Reading a nanobody interface with a DUF305 protein, one edit at a time

The target is a DUF305 domain-containing protein from Micrococcaceae, possibly a single domain of it: MNEHGEHAMDIMKKHDPQSYAQIEDPESYFSALGEDIQQQIWDLSDQLIPTRGEEPPLEYVGLVNMAKFRARGQVYQETIYASIPPEPEEMEEMQPPPSEEQ

The starting binder is a nanobody (VHH) of 123 residues: DVQLVESGGGLVQPGGSLRLSCAASGFTISTYRMSWFRQAPGKEREFIGAILPFGDYTYYADSEKGRFTISRDNSKNTLYLQMNSLRPEDTAVYYCAASRAIMATKEEEYSYWGQGTLVTVSS

A model of the two together, with the target as the first chain:
């Protein structure tokens, strides 16, 4: 399961646990979903990347990286976050939060 | 070009049954959340139910109470709505819709729409 599938699973568990509970094979479902999200990100990135070879090399790398960043954010907003209030929950972090009681 | 085309609407007696079809082109319905909505005269468009991508899991608005069944045939790229025990209150234009959202019940969460098919339930 890729990172997109893991994130989608965590979001569905939190915001729609009833629908999550009815998926008999979550590993298979979210693995397929994660691959589909990655494909959407690639397709949108290709639309956002300007014509290659027209820019200086370092500027072009920056344009490509920005296109990928924007594509990922837009795909996540349209897929994973579409039904969530405008202020997303913090629980989808991939790392544990800092502990106050160290 | 993405297109959704509903068919199978018409006039039916109360208590009757009808099966609607939604033929899709320009995308593969097995990877989309596919849903049915309806709009009665003078009312807002209302969610009926959905079928999830990557499997056959369906869910329905609470108001449906088990009279309607959503299915799809991936080999024909077609979504179906089986409606049983029809009532005059079911008179509406029925729309199919597609979304990439993992959780979607509101019309603004759907990117592709058909033009609708009219179902009239009248004695």
């Amino acid at each position: 399961m890729n990172e997109h599938g893991e994130h989608a699973m965590d979001i569905m568990k939190k915001h729609d646990p009833q629908s999550y509970a009815q998926i008999e094979d979550p590993e298979s479902y979210f693995s397929a979903l994660g691959e589909d999200i990655q494909q959407q990100i690639w397709d949108l990135s290709d639309q956002l990347i300007p014509t290659r070879g027209e820019e200086p090399p370092l500027e072009y790398v920056g344009l490509v990286n920005m296109a990928k960043f924007r594509a990922r954010g837009q795909v996540y907003q349209e897929t994973i976050y579409a039904s969530i209030p405008p202020e997303p929950e913090e629980m989808e972090e991939m790392q544990p939060p800092p502990s106050e009681e160290q | 070009d993405v297109q959704l085309v509903e068919s199978g609407g018409g006039l039916v007696q109360p208590g009757g049954s009808l099966r609607l079809s939604c033929a899709a082109s320009g995308f593969t319905i097995s990877t989309y959340r596919m849903s049915w909505f309806r709009q009665a005269p003078g009312k807002e468009r209302e969610f009926i139910g959905a079928i999830l991508p990557f499997g056959d899991y369906t869910y329905y608005a609470d108001s449906e109470k088990g009279r309607f069944t959503i299915s799809r045939d991936n080999s024909k790229n077609t979504l179906y709505l089986q409606m049983n025990s029809l009532r005059p209150e079911d008179t509406a234009v029925y729309y199919c819709a597609a979304s990439r959202a993992i959780m979607a019940t509101k019309e603004e969460e759907y990117s592709y729409w058909g033009q609708g098919t009219l179902v009239t339930v009248s004695s």

The site is mostly helical. Target residues A8, M12, Y29, A32, L33 and I80 offer nonpolar surface, alongside polar residues such as H15, S19, Q22, D36 and Q40. Target loops add D16, I23, E24 and the stretch from A82 to I84. The nanobody meets this site with two loops of its own, CDR2 around target Y29 and CDR3 around target M12 and S83. Numbering is sequential along each chain and follows no antibody scheme.

All structures here are computer models, and every effect on binding is predicted from them rather than measured. Each trial makes one edit to the parent, the best design so far, and the edit is carried forward only if it ranks above that parent.

Trial 1 is E109L in CDR3, where the binder's glutamate rests against target S83 and hydrogen-bonds to it. With E109L applied, binding to the target is predicted to be reduced. The model cannot place this variant reliably, so its contacts are unknown. Leucine has no polar group on its side chain, which makes the loss of the hydrogen bond a plausible cause.

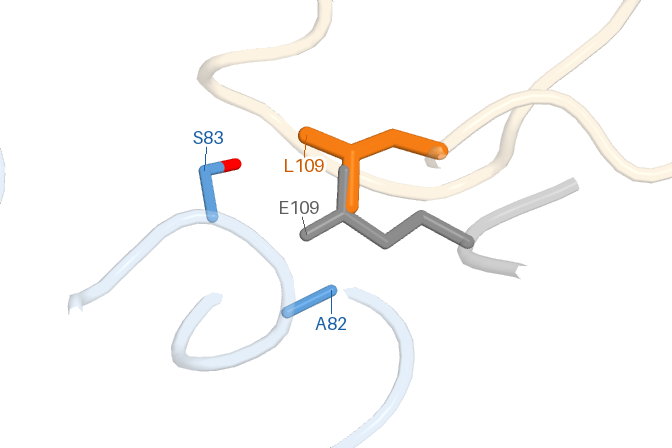
E109L beside target A82 and S83, with the old side chain in gray, the new one in orange and target residues in blue. Throughout, dashed lines are the polar contacts of just the one model drawn; the discussion ignores those that don't recur across predictions.

Trial 2 is R100N, also in CDR3. The arginine lies against target Q40 and forms a hydrogen bond with it. After this edit, predicted affinity stays about where it was, and the parent stands. Asparagine still hydrogen-bonds to Q40, which suggests that a shorter polar side chain can do much the same job in this design.

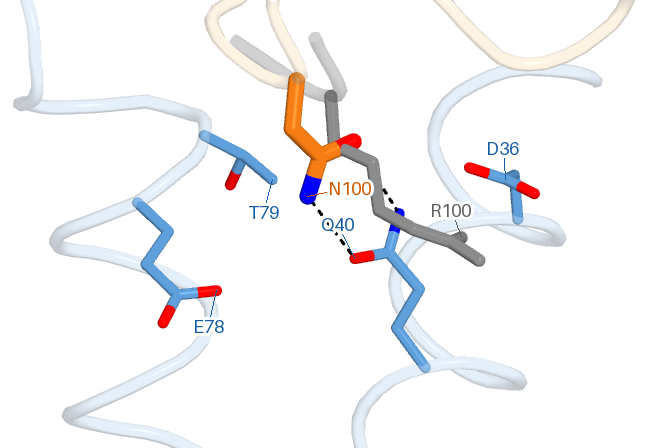
R100N with target D36, Q40, E78 and T79.

Trial 3, E109Y, puts tyrosine in place of the glutamate that bonds to target S83. The binder with E109Y is expected to bind less avidly than the parent. No dependable structure emerges. Tyrosine can form hydrogen bonds, but its hydroxyl sits at the end of a rigid ring and may not reach the spot that the carboxylate occupies.

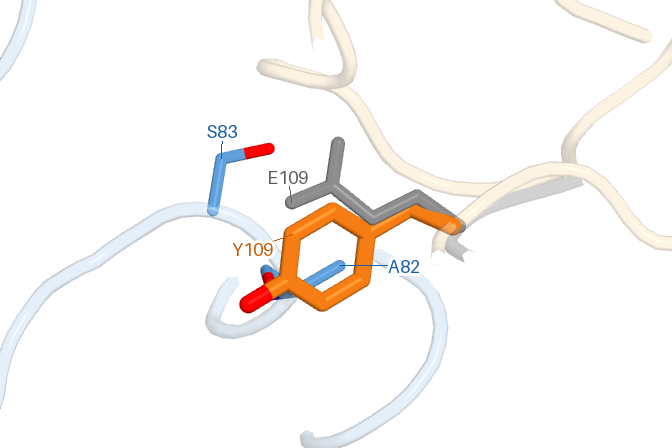
E109Y with target A82 and S83.

Trial 4 is M103I. This CDR3 methionine touches target M12, H15, D16 and I84, while its backbone hydrogen-bonds to S83. M103I is expected to leave binding about as is, so it is not adopted. Isoleucine keeps H15, D16 and the backbone bond, and trades M12 and I84 for contact with S83. The gain and the losses may roughly cancel.

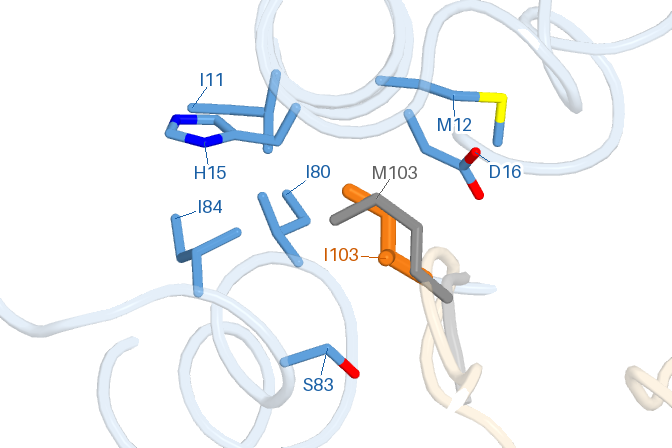
M103I among target M12, H15, D16, S83 and I84.

Trial 5 is Y57S in CDR2, where the tyrosine leans on target Q22. With Y57S applied, modelled binding is enhanced, and this variant becomes the parent. Serine forms a hydrogen bond to the backbone of target E24. Loops often leave backbone groups available for bonding, and a small hydroxyl side chain probably suits this one better than a bulky ring does.

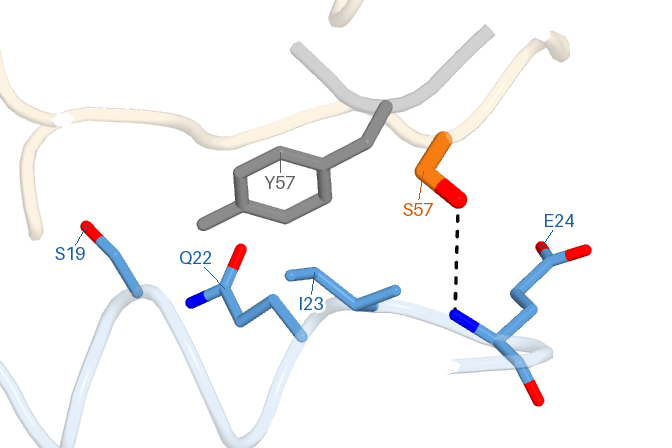
Y57S with target S19, Q22, I23 and E24.

Trial 6 is F54W. The CDR2 phenylalanine lies across target Y29, A32, L33 and D36, which share one face of a helix. With tryptophan there, affinity is predicted to fall sharply. The model finds no convincing arrangement for the complex. A likely reading is that the double ring is too large for a surface that phenylalanine already fits.

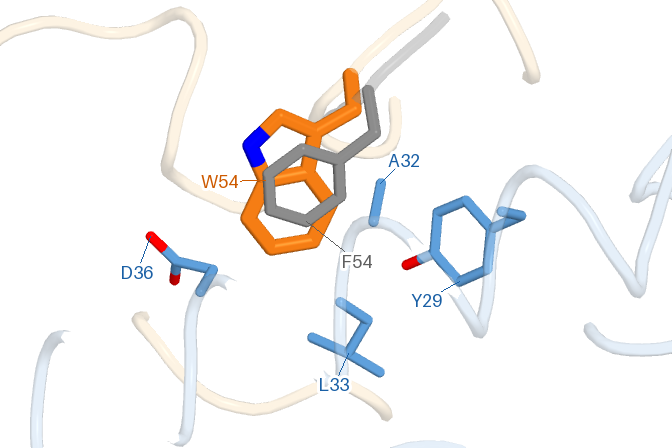
F54W with target Y29, A32, L33 and D36.

Trial 7, P53T, changes the neighboring CDR2 proline, which touches target Y29 in the parent. By the prediction, this binder should hold the target less avidly than the parent. Threonine only grazes Y29 and L33. Elsewhere, binder Y59 loses its contact with target Q18, and binder R100 loses a salt bridge to target D36 that the current parent has. Proline restricts the backbone, so replacing it may loosen the loop and shift how the whole binder sits.

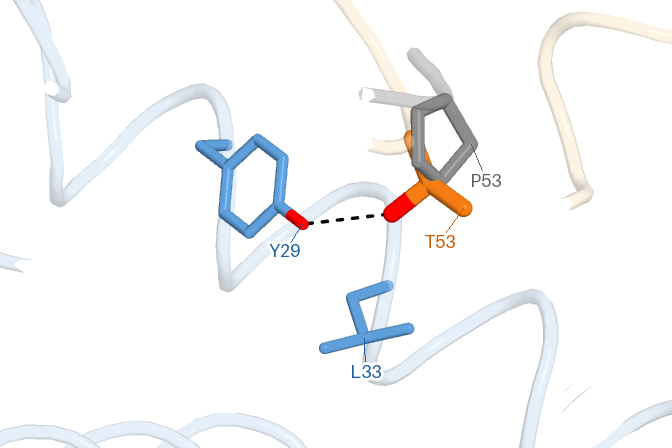
P53T with target Y29 and L33.

Trial 8, F54P, replaces the ring that covers target Y29, A32, L33 and D36 with proline. F54P is expected to weaken binding greatly. The resulting structure is too uncertain to read. Proline offers much less surface to the helix and may also bend CDR2, especially directly after binder P53.

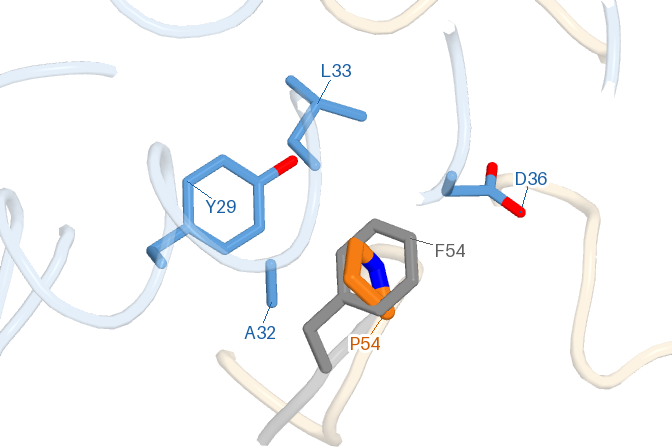
F54P with target Y29, A32, L33 and D36.

Trial 9 is Y59F, at a CDR2 tyrosine that contacts target Q18, S19 and Q22. With Y59F applied, binding is predicted to be enhanced, and the parent now carries Y57S and Y59F. The ring stays against S19 and Q22 but leaves Q18. The contacts alone do not explain the gain. One possibility is that the tyrosine hydroxyl gives up water at the interface without finding a hydrogen bond in return.

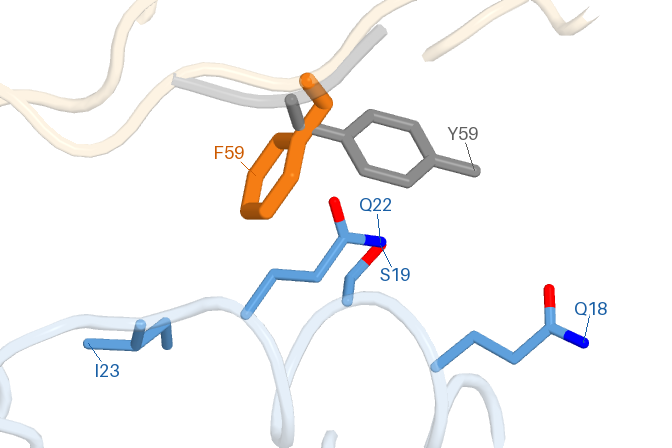
Y59F with target Q18, S19, Q22 and I23.

Trial 10, M103V, shortens the methionine that reaches target M12, H15, D16 and I84. With this edit, computed affinity decreases. Valine touches D16 and S83 and keeps the backbone bond, but loses M12, H15 and I84. Isoleucine retained H15 and was tolerated in an earlier parent, so valine may be just too short.

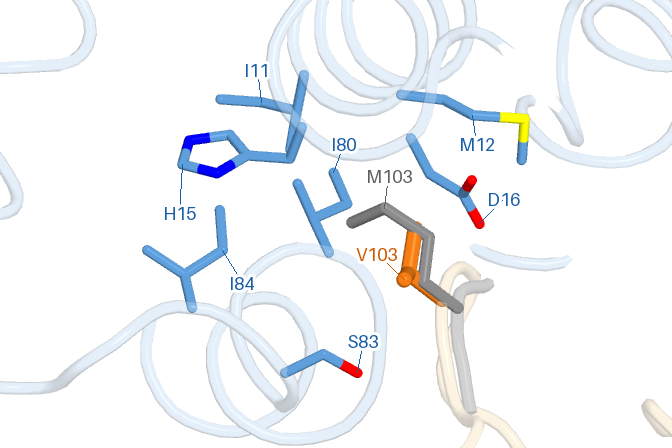
M103V among target M12, H15, D16, S83 and I84.

Trial 11 is P53R, at the proline resting on target Y29. The binder with P53R is predicted to bind far less avidly than the parent. Its position on the target is unresolved. Like threonine, arginine removes the backbone constraint, and it probably adds the problem of fitting a long, charged side chain beside nonpolar surface.

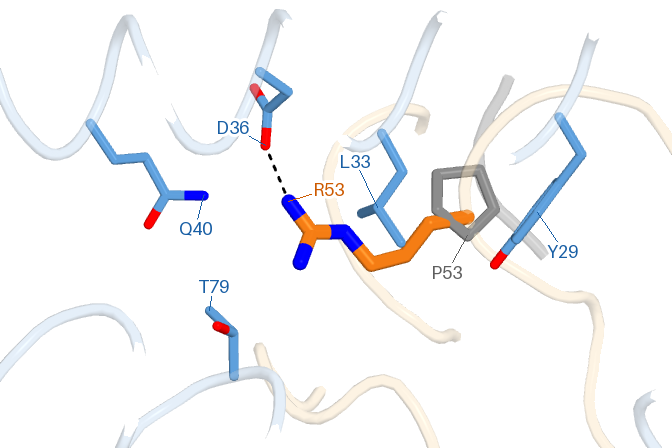
P53R with target Y29, L33, D36, Q40 and T79.

Trial 12 is I102S. This CDR3 isoleucine nestles among target A8, M12, L33 and I80, and its backbone hydrogen-bonds to the backbone of T79. I102S is expected to weaken binding severely. The model gives no trustworthy placement, but a small polar serine would presumably leave this hydrophobic patch unfilled. The residue that suits position 57 faces very different surroundings here.

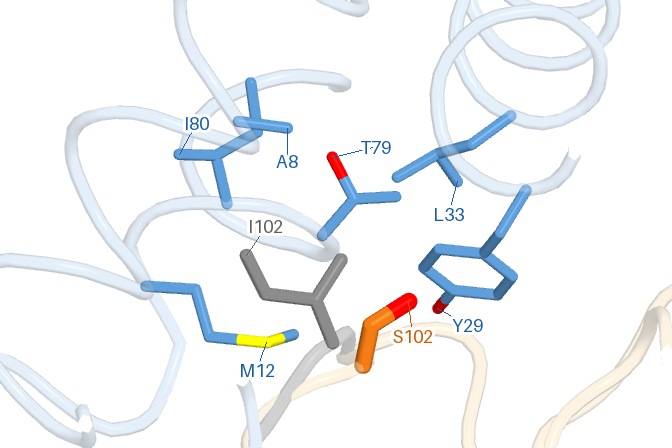
I102S, laid onto the parent's pose, with target A8, M12, L33, T79 and I80.

Trial 13, S57H, replaces the serine that bonds to the backbone of target E24. With S57H applied, predicted binding is greatly reduced. Histidine lies against I23 and E24 without making that bond. Binder P53 also loses target Y29, although binder I102 gains contact with T79. As with tyrosine at this position, contact from a ring seems a poor substitute for a well-placed hydrogen bond.

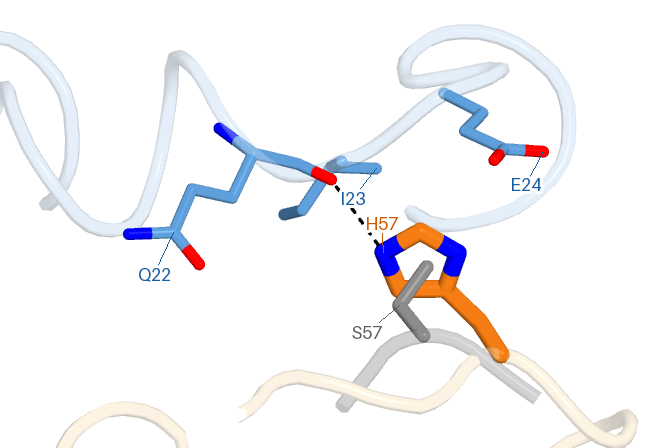
S57H with target Q22, I23 and E24.

Trial 14 is M103Y, at the methionine lying among target M12, H15, D16 and I84. With tyrosine in its place, affinity is expected to drop steeply. No reliable contacts can be read from the model. A broad, rigid ring probably cannot follow the path that the flexible methionine takes between these residues.

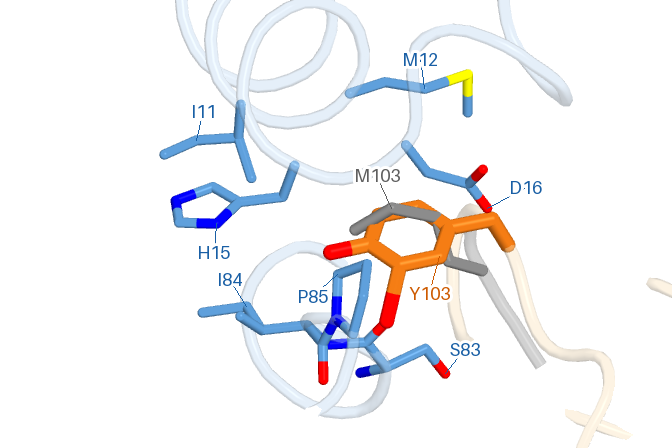
M103Y among target M12, H15, D16, S83 and I84.

Trial 15, F54I, puts a branched aliphatic side chain where phenylalanine meets target Y29, A32, L33 and D36. In the model, this binder holds the target far less avidly than the parent. Isoleucine keeps A32, L33 and D36 but misses Y29. Binder T31 picks up contact with D36, while binder S57 loses its bond to target E24. Hydrophobic character alone appears insufficient, and the shape and reach of the phenyl ring probably matter too.

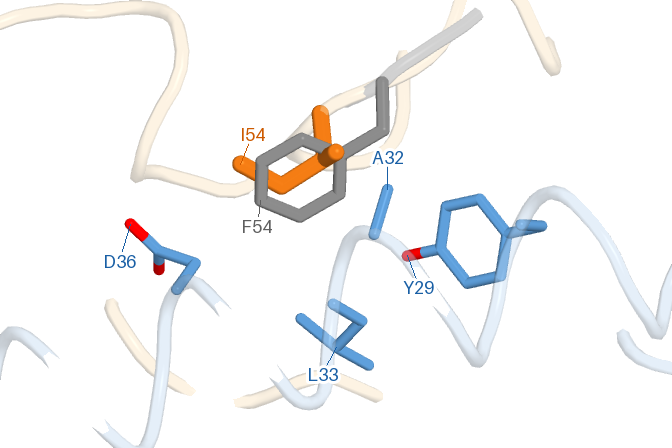
F54I with target Y29, A32, L33 and D36.

Trial 16 is A104V, at a CDR3 alanine that only brushes target S83. A104V is expected to weaken binding greatly. Valine makes the same faint contact, and over in CDR2, binder S57 loses its bond to the target E24 backbone. The local contacts do not account for so large an effect, though the added bulk may disturb how the binder's loops sit.

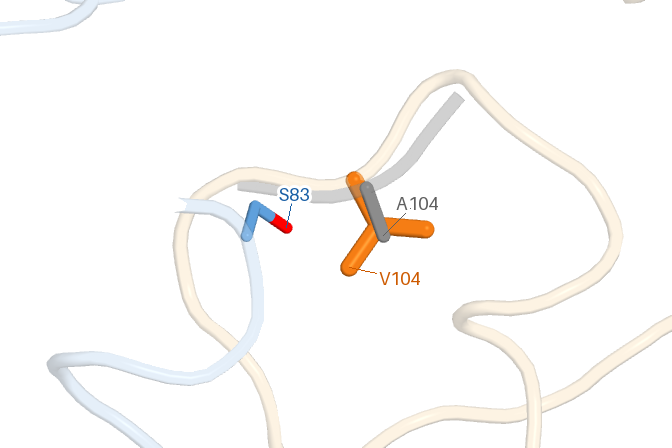
A104V with target S83.

Trial 17 is L52F in CDR2, where the leucine touches target I23 and Y29. With L52F applied, binding is predicted to be enhanced, and the edit joins Y57S and Y59F in the parent. Phenylalanine keeps those contacts and also reaches S19. Binder F59 shifts from target Q22 to Q18, binder I102 gains contact with T79, and the backbone of binder A104 forms a hydrogen bond to S83. The larger ring may fill spare room and help both loops settle.

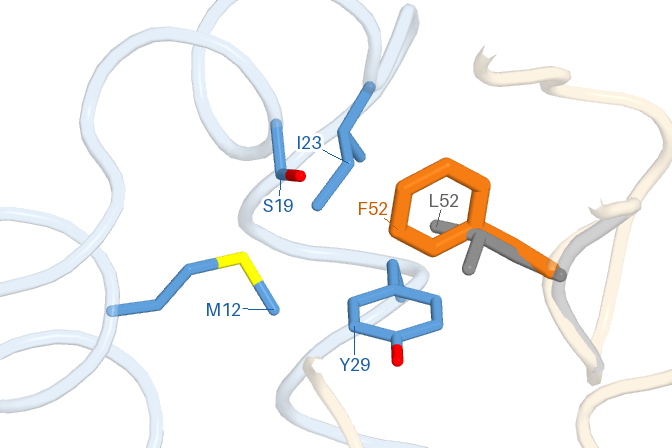
L52F with target M12, S19, I23 and Y29.

Trial 18 is M103H. In this parent the methionine still contacts target M12, H15, D16 and I84. After the edit, predicted affinity decreases sharply. Histidine hydrogen-bonds to D16 and keeps I84 and the backbone bond to S83, but leaves M12 and H15. The salt bridge from binder R100 to target D36 disappears, as does the bond from binder A104 to S83. The new hydrogen bond apparently cannot repay the lost packing and the disturbance along CDR3.

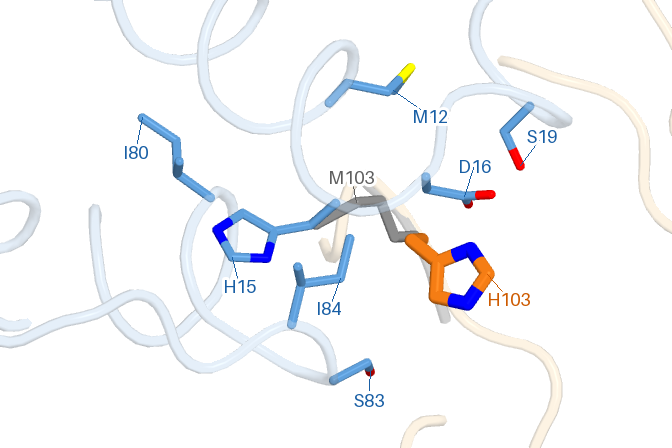
M103H among target M12, H15, D16, S83 and I84.

Trial 19 applies E109L to the current parent, whose glutamate still touches and hydrogen-bonds to target S83. The binder with E109L is expected to bind less avidly than the parent. This time the contacts can be read: leucine lies against A82 and S83 with no hydrogen bond. Binder M103 gains contact with S83, but binder A104 loses its backbone bond there. This supports the earlier inference that the glutamate's polar contact is worth more than nonpolar packing at this position.

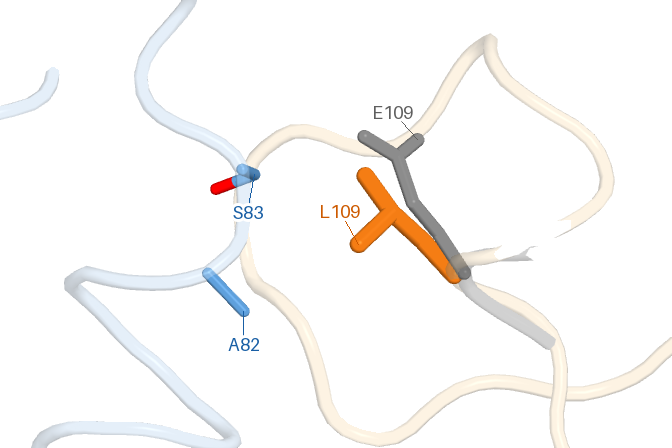
E109L with target A82 and S83.

The best design of the series carries L52F, Y57S and Y59F, all in CDR2. It is predicted to bind far better than the start, and its interface is modelled with confidence.

Its sequence is: DVQLVESGGGLVQPGGSLRLSCAASGFTISTYRMSWFRQAPGKEREFIGAIFPFGDSTFYADSEKGRFTISRDNSKNTLYLQMNSLRPEDTAVYYCAASRAIMATKEEEYSYWGQGTLVTVSS

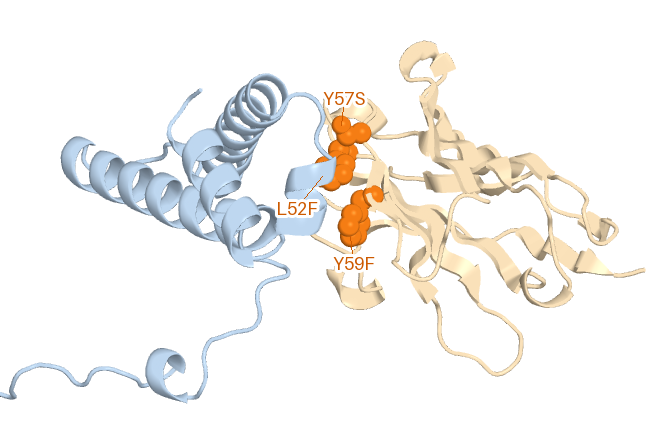
The whole final complex, with the target in pale blue, the binder in pale orange and the side chains of L52F, Y57S and Y59F as orange spheres.

Against this target, the predictions favor a CDR2 that gathers F52, P53 and F54 around target Y29. Position 52 does better with phenylalanine than with leucine, position 53 prefers proline to threonine or arginine, and position 54 strongly prefers phenylalanine to tryptophan, isoleucine or proline. Position 57 favors a small serine over a ring, and in the final model it bonds to the target backbone at Q22 and E24. Position 59 favors a ring without a hydroxyl beside target Q18 and S19.

In CDR3, the predictions favor hydrophobic I102 in the patch formed by target A8, M12, L33 and I80. Position 103 calls for a nonpolar, nonaromatic side chain long enough to reach target H15, such as methionine or isoleucine. Position 104 is best left as alanine, and position 109 as a glutamate that hydrogen-bonds to target S83, as the backbones of 103 and 104 also do. Binder R100 forms a salt bridge with target D36, although asparagine serves about equally in the starting design. The changes the models most clearly advise against are replacing F54, or placing arginine at 53, histidine at 57, serine at 102, a ring at 103 or the extra bulk of valine at 104.